Mutating a nanobody against a DUF2199 domain-containing protein

On the target, a DUF2199 domain-containing protein from Labilithrix, the nanobody covers a patch of strands bearing aromatic and aliphatic side chains, along with nearby helical residues and loops rich in acidic groups. Every structure and outcome here is a computer prediction, not a measurement.

Target sequence: MAFRCTACDADHEALPDLGMRAPDPYLAVPEDERAARTTFSEDRCTVEDDDGVHYFVRGVLYIPIHGQDEPFGLGVWVSQSRTNYERYERNEDMEPTFGWLVNRIGHYAEDTLLLKTRVHFHGGTSRPTFELEPTAHPLALDQRCGISLARAWEIVHRYLPN

Starting binder: QVQLVESGGGLVQAGDSLRLACAASGITSSIKSMGWFRQAPGKEREYIARIYWPFGIPYYADSVKGRYTISRDNAKNTAYLQMNSLKPEDTANYYCAAQTFSSPPGPRYSFDYWGQGTQVTVSS

Folding the sequences together gives this model.
């Protein structure tokens, strides 16, 4: 069913996925240092600094949409321990882990960096999913309470042209 | 309970560089991020830069992007602000600030602890 978007004043038929291309620690590495200090793929990233190596995985933070069967999905990055990163790399069965959200999501006035997540691994080619710790942060509230479809499209238009 | 002490301010000429330091003490493991602000006489306090501590992720205000670099030394619990190509309009009192993991969510730059400031004066 088409939806009249208030952000761009156009009709939309389906909500696109929104995703962060890389973890913010990766983006903080100067471009001429990235080959020496980082590894980076679609789903995994490492960053070396003076404290050692840091490990990140990409997954989806789902937010319910009121009146819809399909949630709003945010592709974001979280930290992992070396041990858990390596187990994920080997496609092992994993109990849920913890990770810190390492993207600043710009449509939230309160910054989203270092929000605590519970990380669920699904095996095979499925990306991990993230469940925010139930705090008063607006992103955590949105995940618990859901958002309107209009709000979901408003968010998408801040990151994508019409 | 975090205490912040700034150092490195002084009088310099336009075009010079300065490096400010902010040493943290107390319960430094609680620090989520550290930032720098400045205040010129008769003006409101201006956000300059912030660094998120665990992964060293820096952010800058547009007014200083490309001229200033924020960094941190985890072993010394110290944040640094390297200021290059200084201009007379950079003259201000520079404040260090710290946000902790226990800070409640806020709509803007919310910092719990503040230093006393260090003066930077840039002559033409």
């Amino acid at each position: 069913m088409a939806f009249r978007c208030t952000a761009c004043d156009a009709d939309h038929e389906a909500l696109p996925d929104l995703g962060m291309r890389a973890p913010d620690p990766y983006l903080a590495v100067p471009e001429d240092e990235r080959a020496a200090r980082t590894t980076f793929s679609e789903d995994r990233c490492t960053v070396e600094d003076d404290d050692g190596v840091h490990y990140f995985v990409r997954g989806v933070l789902y937010i319910p949409i009121h009146g819809q069967d399909e949630p709003f999905g945010l592709g974001v990055w979280v930290s992992q321990s070396r041990t858990n990163y390596e187990r994920y790399e080997r496609n092992e069965d994993m109990e849920p882990t913890f990770g810190w959200l390492v993207n600043r999501i710009g449509h939230y006035a309160e910054d989203t960096l270092l929000l605590k997540t519970r990380v669920h691994f699904h095996g095979g080619t499925s990306r991990p999913t993230f469940e925010l710790e139930p705090t008063a942060h607006p992103l955590a509230l949105d995940q618990r309470c859901g958002i309107s479809l209009a709000r979901a499209w408003e968010i998408v238009h801040r990151y994508l042209p019409n | 309970q975090v205490q912040l002490v700034e150092s490195g301010g002084g009088l310099v000429q336009a075009g010079d560089s300065l490096r400010l330091a902010c040493a943290a003490s107390g319960i430094t493991s609680s620090i989520k991020s550290m930032g720098w602000f400045r205040q010129a006489p008769g003006k409101e306090r201006e956000y300059i830069a912030r660094i998120y501590w665990p992964f060293g992720i820096p952010y800058y205000a547009d007014s200083v992007k490309g001229r200033y670099t924020i960094s941190r030394d985890n072993a010394k619990n110290t944040a640094y602000l390297q200021m290059n190509s200084l201009k007379p309009e950079d003259t201000a009192n520079y404040y260090c600030a710290a946000q902790t993991f226990s800070s409640p969510p806020g709509p803007r730059y919310s910092f719990d602890y503040w230093g006393q400031g260090t003066q930077v004066t840039v002559s033409s």

Residues are numbered sequentially along each chain, not by an antibody scheme. At the start, the binder's CDR2 loop supplies much of the interface, with help from CDR1, CDR3 and the framework. Each mutant is built from and compared with the working design, the best one so far.

Q: What does p.Arg108Asp do in the binder's CDR3?

A: It is predicted to boost binding and enters the working design. Neither the arginine nor the aspartate holds a steady contact with the target, so contacts do not explain why this charge reversal helps.

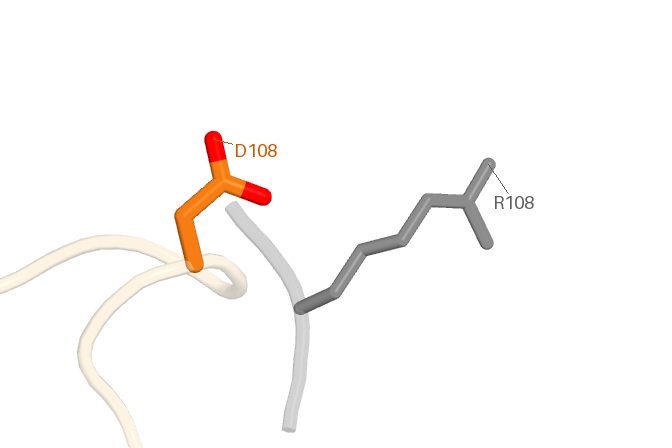
The site of p.Arg108Asp, with the old binder overlaid on the new pose, the old side chain gray and the new orange; target residues, otherwise blue, are too distant to appear. Throughout, dashed lines are the polar contacts of just the one model drawn; the text follows the consensus of the predictions, so the two can differ.

Q: How does p.Lys32Leu/p.Arg50Ser/p.Ile57Gln, spanning CDR1 and CDR2, fare?

A: Predicted binding is far weaker, and the mutant is dropped with no reliable placement on the target. Binder Lys32 had hydrogen-bonded to the backbone of target Leu113, Arg50 had formed a salt bridge with target Asp111, and Ile57 had rested against target Asp24 and Pro25. Disturbing any of these could be responsible.

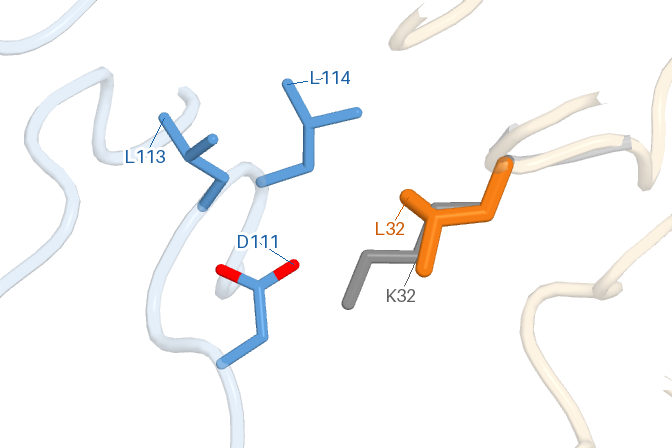
The p.Lys32Leu mutation overlaid on the earlier pose, with target Asp111, Leu113 and Leu114.

Q: What follows from p.Phe55Ile/p.Ile57Tyr in CDR2?

A: The pair comes out far behind in the prediction and is discarded. Binder Phe55 nestles among target Pro25, His54, Phe56, Ser79, Trp100, Val102 and Leu114, whereas isoleucine reaches only Val102 and Leu114. Binder Tyr57 adds target Ala28 and Leu113, but the pose shifts and binder Tyr59 loses its hydrogen bond to target Asp24. An underfilled pocket is a plausible cause.

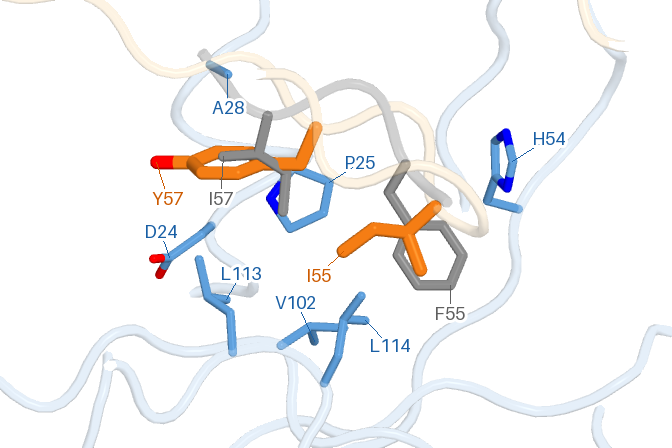
The p.Phe55Ile/p.Ile57Tyr mutations amid target Pro25, His54, Val102 and Leu114.

Q: What happens with p.Ile57Leu/p.Tyr59Asn/p.Gly106His?

A: It underperforms in silico and is not kept. Binder Leu57 preserves the isoleucine's contacts, and His106 in CDR3, like glycine, only grazes target Glu110. The clearest loss is at binder position 59, where the shorter asparagine gives up the hydrogen bond to target Asp24 and the contact with target Leu113.

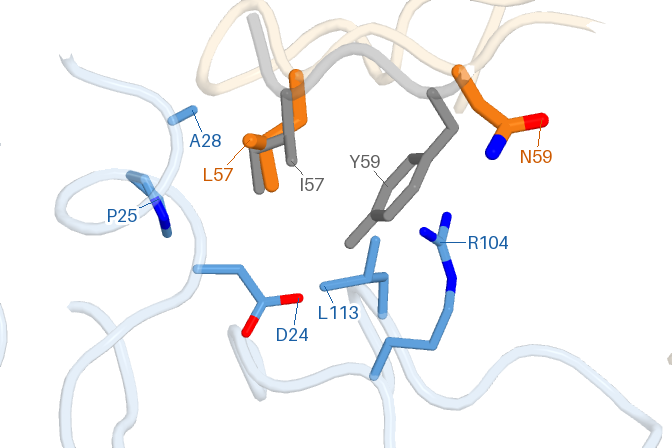
The p.Ile57Leu/p.Tyr59Asn mutations with target Asp24, Pro25, Arg104 and Leu113.

Q: How does p.Tyr52His in CDR2 compare?

A: Predicted affinity is lower, so tyrosine stays. Histidine still hydrogen-bonds to target Asp111 and touches target Leu113 and Leu114, but no longer lies snugly against Asp111. A smaller, more polar ring may be a poorer neighbour for those leucines.

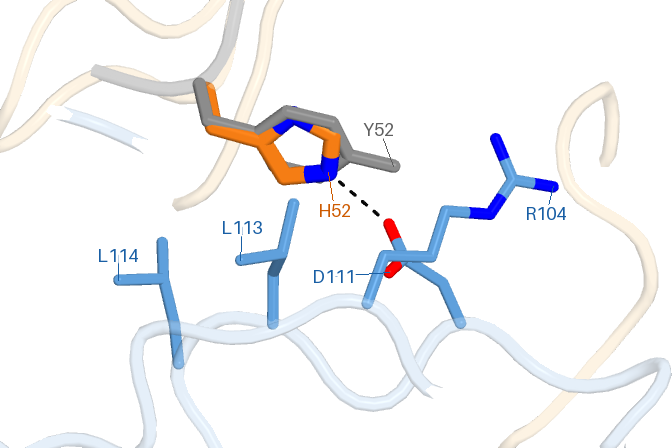
The p.Tyr52His mutation beside target Arg104, Asp111, Leu113 and Leu114.

Q: What is the effect of p.Phe101Val in CDR3?

A: It is predicted to diminish binding and is set aside. Binder Phe101 leans on target Trp100 and Leu114, while valine makes no lasting contact. Valine is hydrophobic too, but apparently too short to reach this surface.

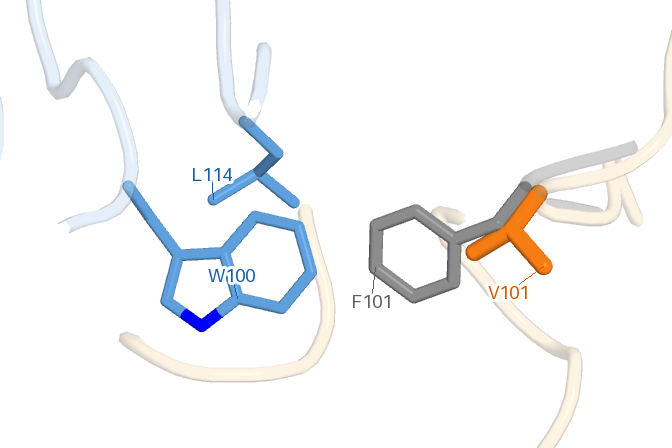
The p.Phe101Val mutation with target Trp100 and Leu114.

Q: What does p.Pro54Lys/p.Gly56Ser do in CDR2?

A: This mutant outperforms the working design in silico and replaces it. Binder Lys54 keeps the proline's contact with target Leu114 and adds target Trp100, perhaps through its long hydrocarbon stem. Ser56 brushes target Ala28 and Asp49, where glycine had no steady partner, and binder Lys32 gains a salt bridge with target Asp111. Neither mutation can be credited alone.

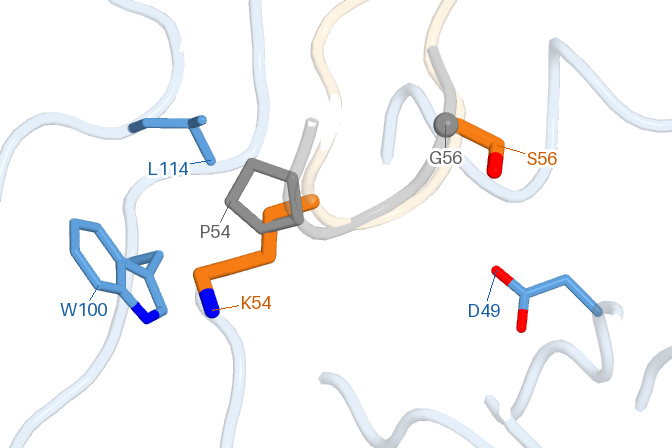
The p.Pro54Lys/p.Gly56Ser mutations near target Asp49, Trp100 and Leu114.

Q: How does p.Tyr52Val/p.Ile57Phe/p.Phe101Met fare?

A: Predicted binding is stronger, and all three mutations are carried forward. Binder Val52 retains only the contact with target Leu114, giving up hydrogen bonds to target Arg104 and Asp111. Binder Phe57 and Met101 keep their predecessors' partners. Elsewhere, binder Gly106 gains a backbone-to-backbone hydrogen bond with target Asp111, and binder Asp108 meets target Arg104, though it also nears the like-charged Asp111. The gain may come from CDR3 settling closer.

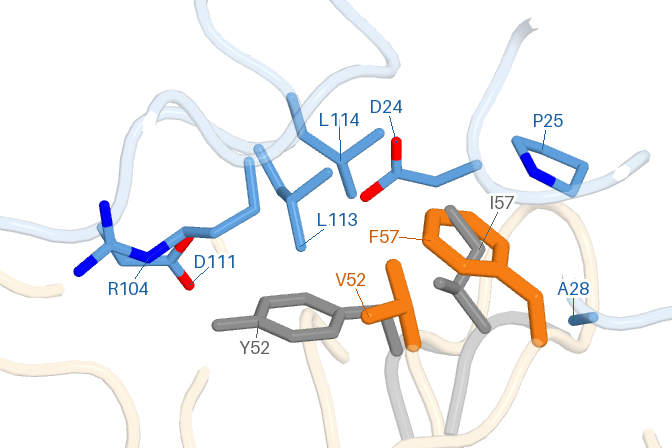
The p.Tyr52Val/p.Ile57Phe mutations with target Asp24, Pro25, Asp111 and Leu114.

Q: What comes of p.Phe57Lys/p.Pro105Glu?

A: Predicted affinity is far lower, and the mutant, lacking a dependable bound structure, is dropped. Binder Phe57 had covered target Asp24, Pro25 and Leu113, and Pro105 in CDR3 had met target Glu110 and His137. Lysine may replace the ring poorly, and glutamate may repel Glu110.

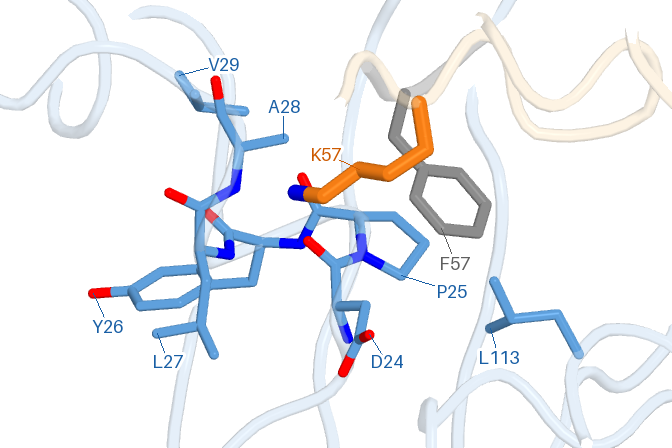
The p.Phe57Lys mutation overlaid on the earlier pose, near target Asp24, Pro25 and Leu113.

Q: What about p.Phe55Arg/p.Tyr59Pro/p.Gly106Trp?

A: It underperforms heavily in silico and is rejected, with its position on the target uncertain. Arginine would put a charge in the largely nonpolar pocket around binder Phe55, proline cannot supply the hydrogen bond to target Asp24, and tryptophan might crowd the backbone near target Asp111. Their effects cannot be separated.

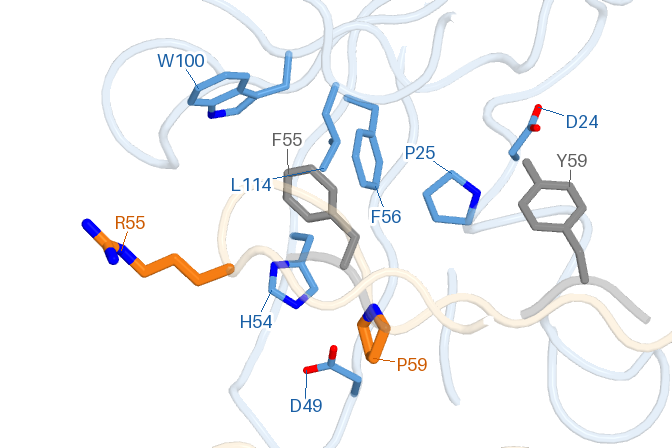
The p.Phe55Arg/p.Tyr59Pro mutations overlaid on the earlier pose, with target Asp24, Phe56 and Trp100.

Q: How does p.Phe55Glu/p.Phe57Tyr/p.Tyr59Val compare?

A: It comes out far behind in the prediction, yields no trustworthy complex and is discarded. The binder again loses both its pocket-filling ring and the hydroxyl that bonds to target Asp24. Burying a carboxylate is generally costly, which makes binder Glu55 a reasonable suspect.

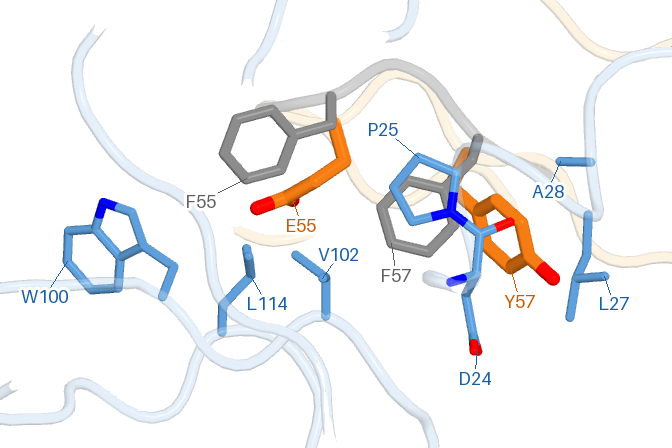
The p.Phe55Glu/p.Phe57Tyr mutations overlaid on the earlier pose, with target Pro25, Trp100 and Val102.

Q: What does p.Pro105Lys do?

A: Predicted binding is weaker, so proline remains. Lysine still touches target Glu110 but loses target His137. Binder Gly106 also loses its bond to target Asp111, and Asp108 no longer nestles against target Arg104. Proline's rigidity may hold CDR3 in a shape that supports these contacts.

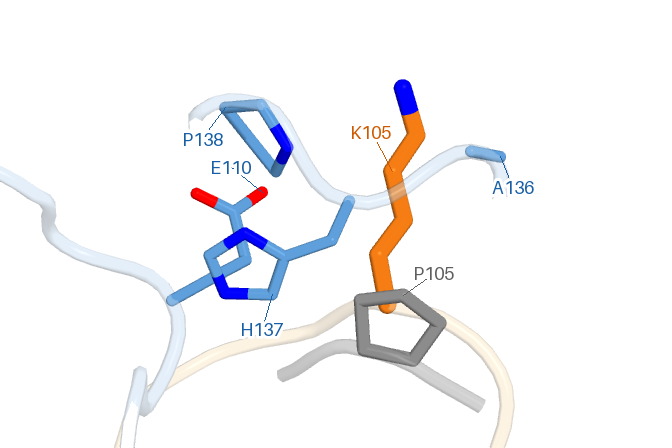
The p.Pro105Lys mutation beside target Glu110, Ala136 and His137.

Q: What happens when p.Asp108Arg restores the starting residue?

A: The reversal is predicted to diminish binding, and aspartate stays. By now binder Asp108 forms a salt bridge with target Arg104. Arginine merely skims target Ala109, and the backbone bond between binder Gly106 and target Asp111 disappears. An acid appears to suit this site despite the nearby Asp111.

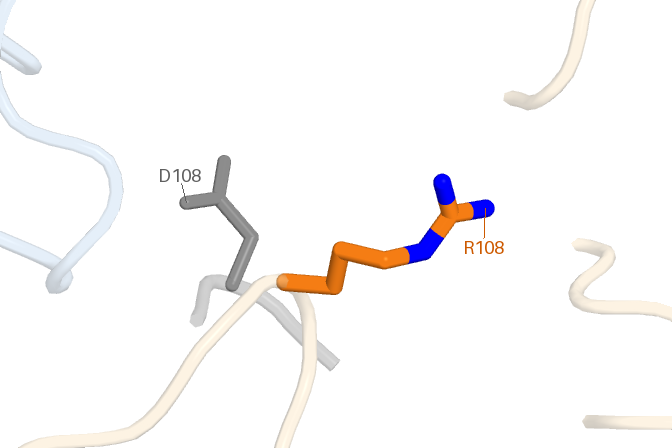
The p.Asp108Arg mutation, with the old binder overlaid on the new pose and no target residue near enough to draw.

Q: What is the effect of p.Val52Lys?

A: Predicted affinity is much lower, no convincing bound arrangement emerges, and valine is retained. Binder Val52 sits against target Leu114, so lysine probably forces a charge into a nonpolar spot. That fits the earlier result with polar histidine.

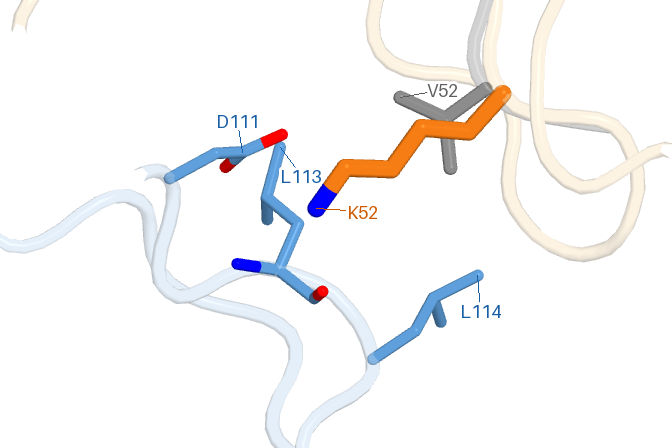
The p.Val52Lys mutation overlaid on the earlier pose, with target Asp111, Leu113 and Leu114.

Q: How does p.Phe57Ile fare?

A: Predicted binding is essentially unchanged, and the working design keeps phenylalanine. Isoleucine holds on to target Asp24 and Pro25 but loses target Leu113. The ring therefore seems dispensable, and is unlikely by itself to explain the gain of the mutant that introduced it.

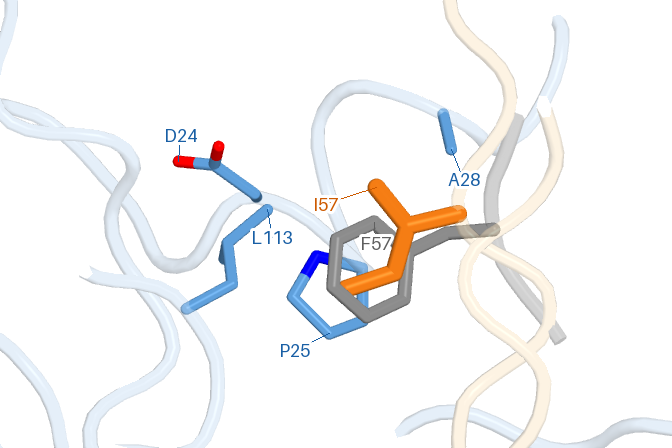
The p.Phe57Ile mutation with target Asp24, Pro25, Ala28 and Leu113.

Q: What follows from p.Ser56Ile/p.Tyr59Phe/p.Asp108Tyr?

A: It underperforms by a wide margin in silico and is not kept. Binder Ile56 extends from target Asp49 to Asp51, while binder framework residue Asn74 loses its hydrogen bond to that same Asp51. Phe59 lacks the hydroxyl for target Asp24, and Tyr108 forfeits the salt bridge with target Arg104. These polar losses may add up.

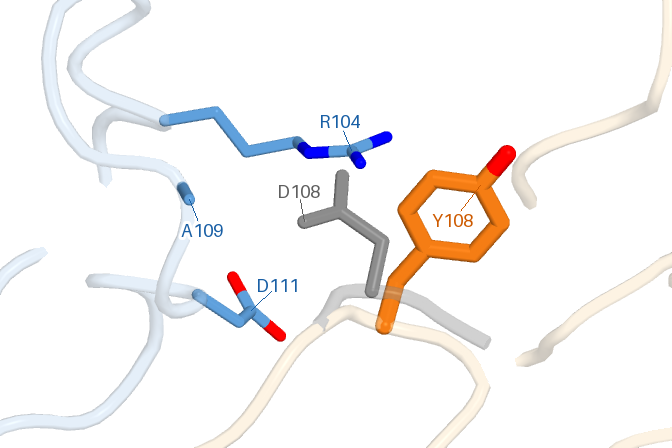
The p.Asp108Tyr mutation near target Arg104, Ala109 and Asp111.

Q: What does p.Tyr59Glu/p.Gly106Met do?

A: It comes out behind in the prediction, leaving the working design as it is. Binder Met106 preserves the backbone bond with target Asp111. Binder Glu59, however, loses target Leu113 and sets a negative charge beside target Asp24 in place of a hydrogen bond, which seems the likelier problem. The bond from binder Asn74 to target Asp51 also goes.

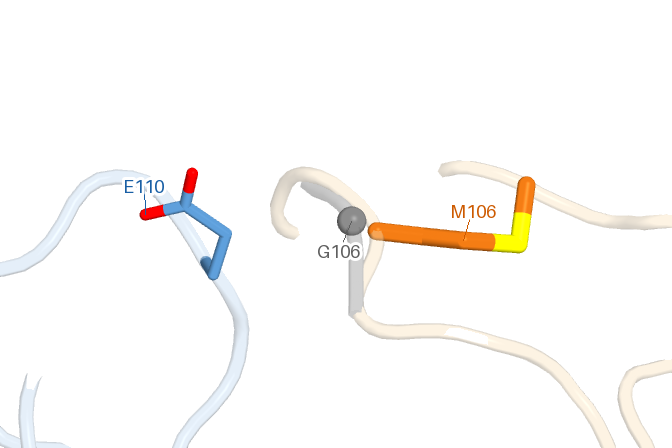
The p.Gly106Met mutation with target Glu110.

The best design overall carries p.Tyr52Val/p.Pro54Lys/p.Gly56Ser/p.Ile57Phe/p.Phe101Met/p.Arg108Asp. Its predicted binding is far stronger than that of the starting binder, and its interface is modelled with confidence.

Final binder: QVQLVESGGGLVQAGDSLRLACAASGITSSIKSMGWFRQAPGKEREYIARIVWKFSFPYYADSVKGRYTISRDNAKNTAYLQMNSLKPEDTANYYCAAQTMSSPPGPDYSFDYWGQGTQVTVSS

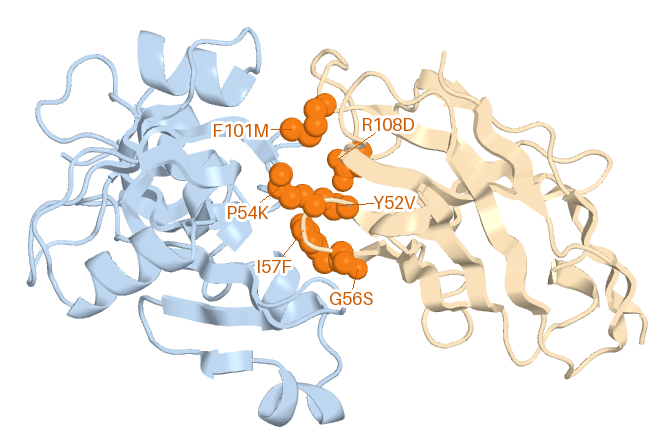
The whole final complex, with the target pale blue, the binder pale orange and side chains that differ from the start as orange spheres.

The predictions favor a nonpolar centre over target Trp100, Val102 and Leu114. On the binder, that means phenylalanine at 55, an uncharged, hydrophobic residue such as valine at 52, and a side chain with the reach of methionine or phenylalanine at 101. Binder Lys54, favored together with Ser56, also lies against target Trp100. At binder position 57, either isoleucine or phenylalanine serves to cover target Pro25.

Around that centre, they favor matched polar partners: binder Tyr59 for target Asp24, binder Lys32 and Arg50 for target Asp111, and binder Asp108 for target Arg104, with Pro105 apparently supporting the backbone bond of binder Gly106. The binder's framework residues Arg72 and Asn74 engage target Asp51, though neither is tested by mutation. The predictions argue against a charge at binder position 52, a short side chain at 101, lysine at 105 and arginine at 108 and, from combined mutations only, against replacing Phe55 or Tyr59.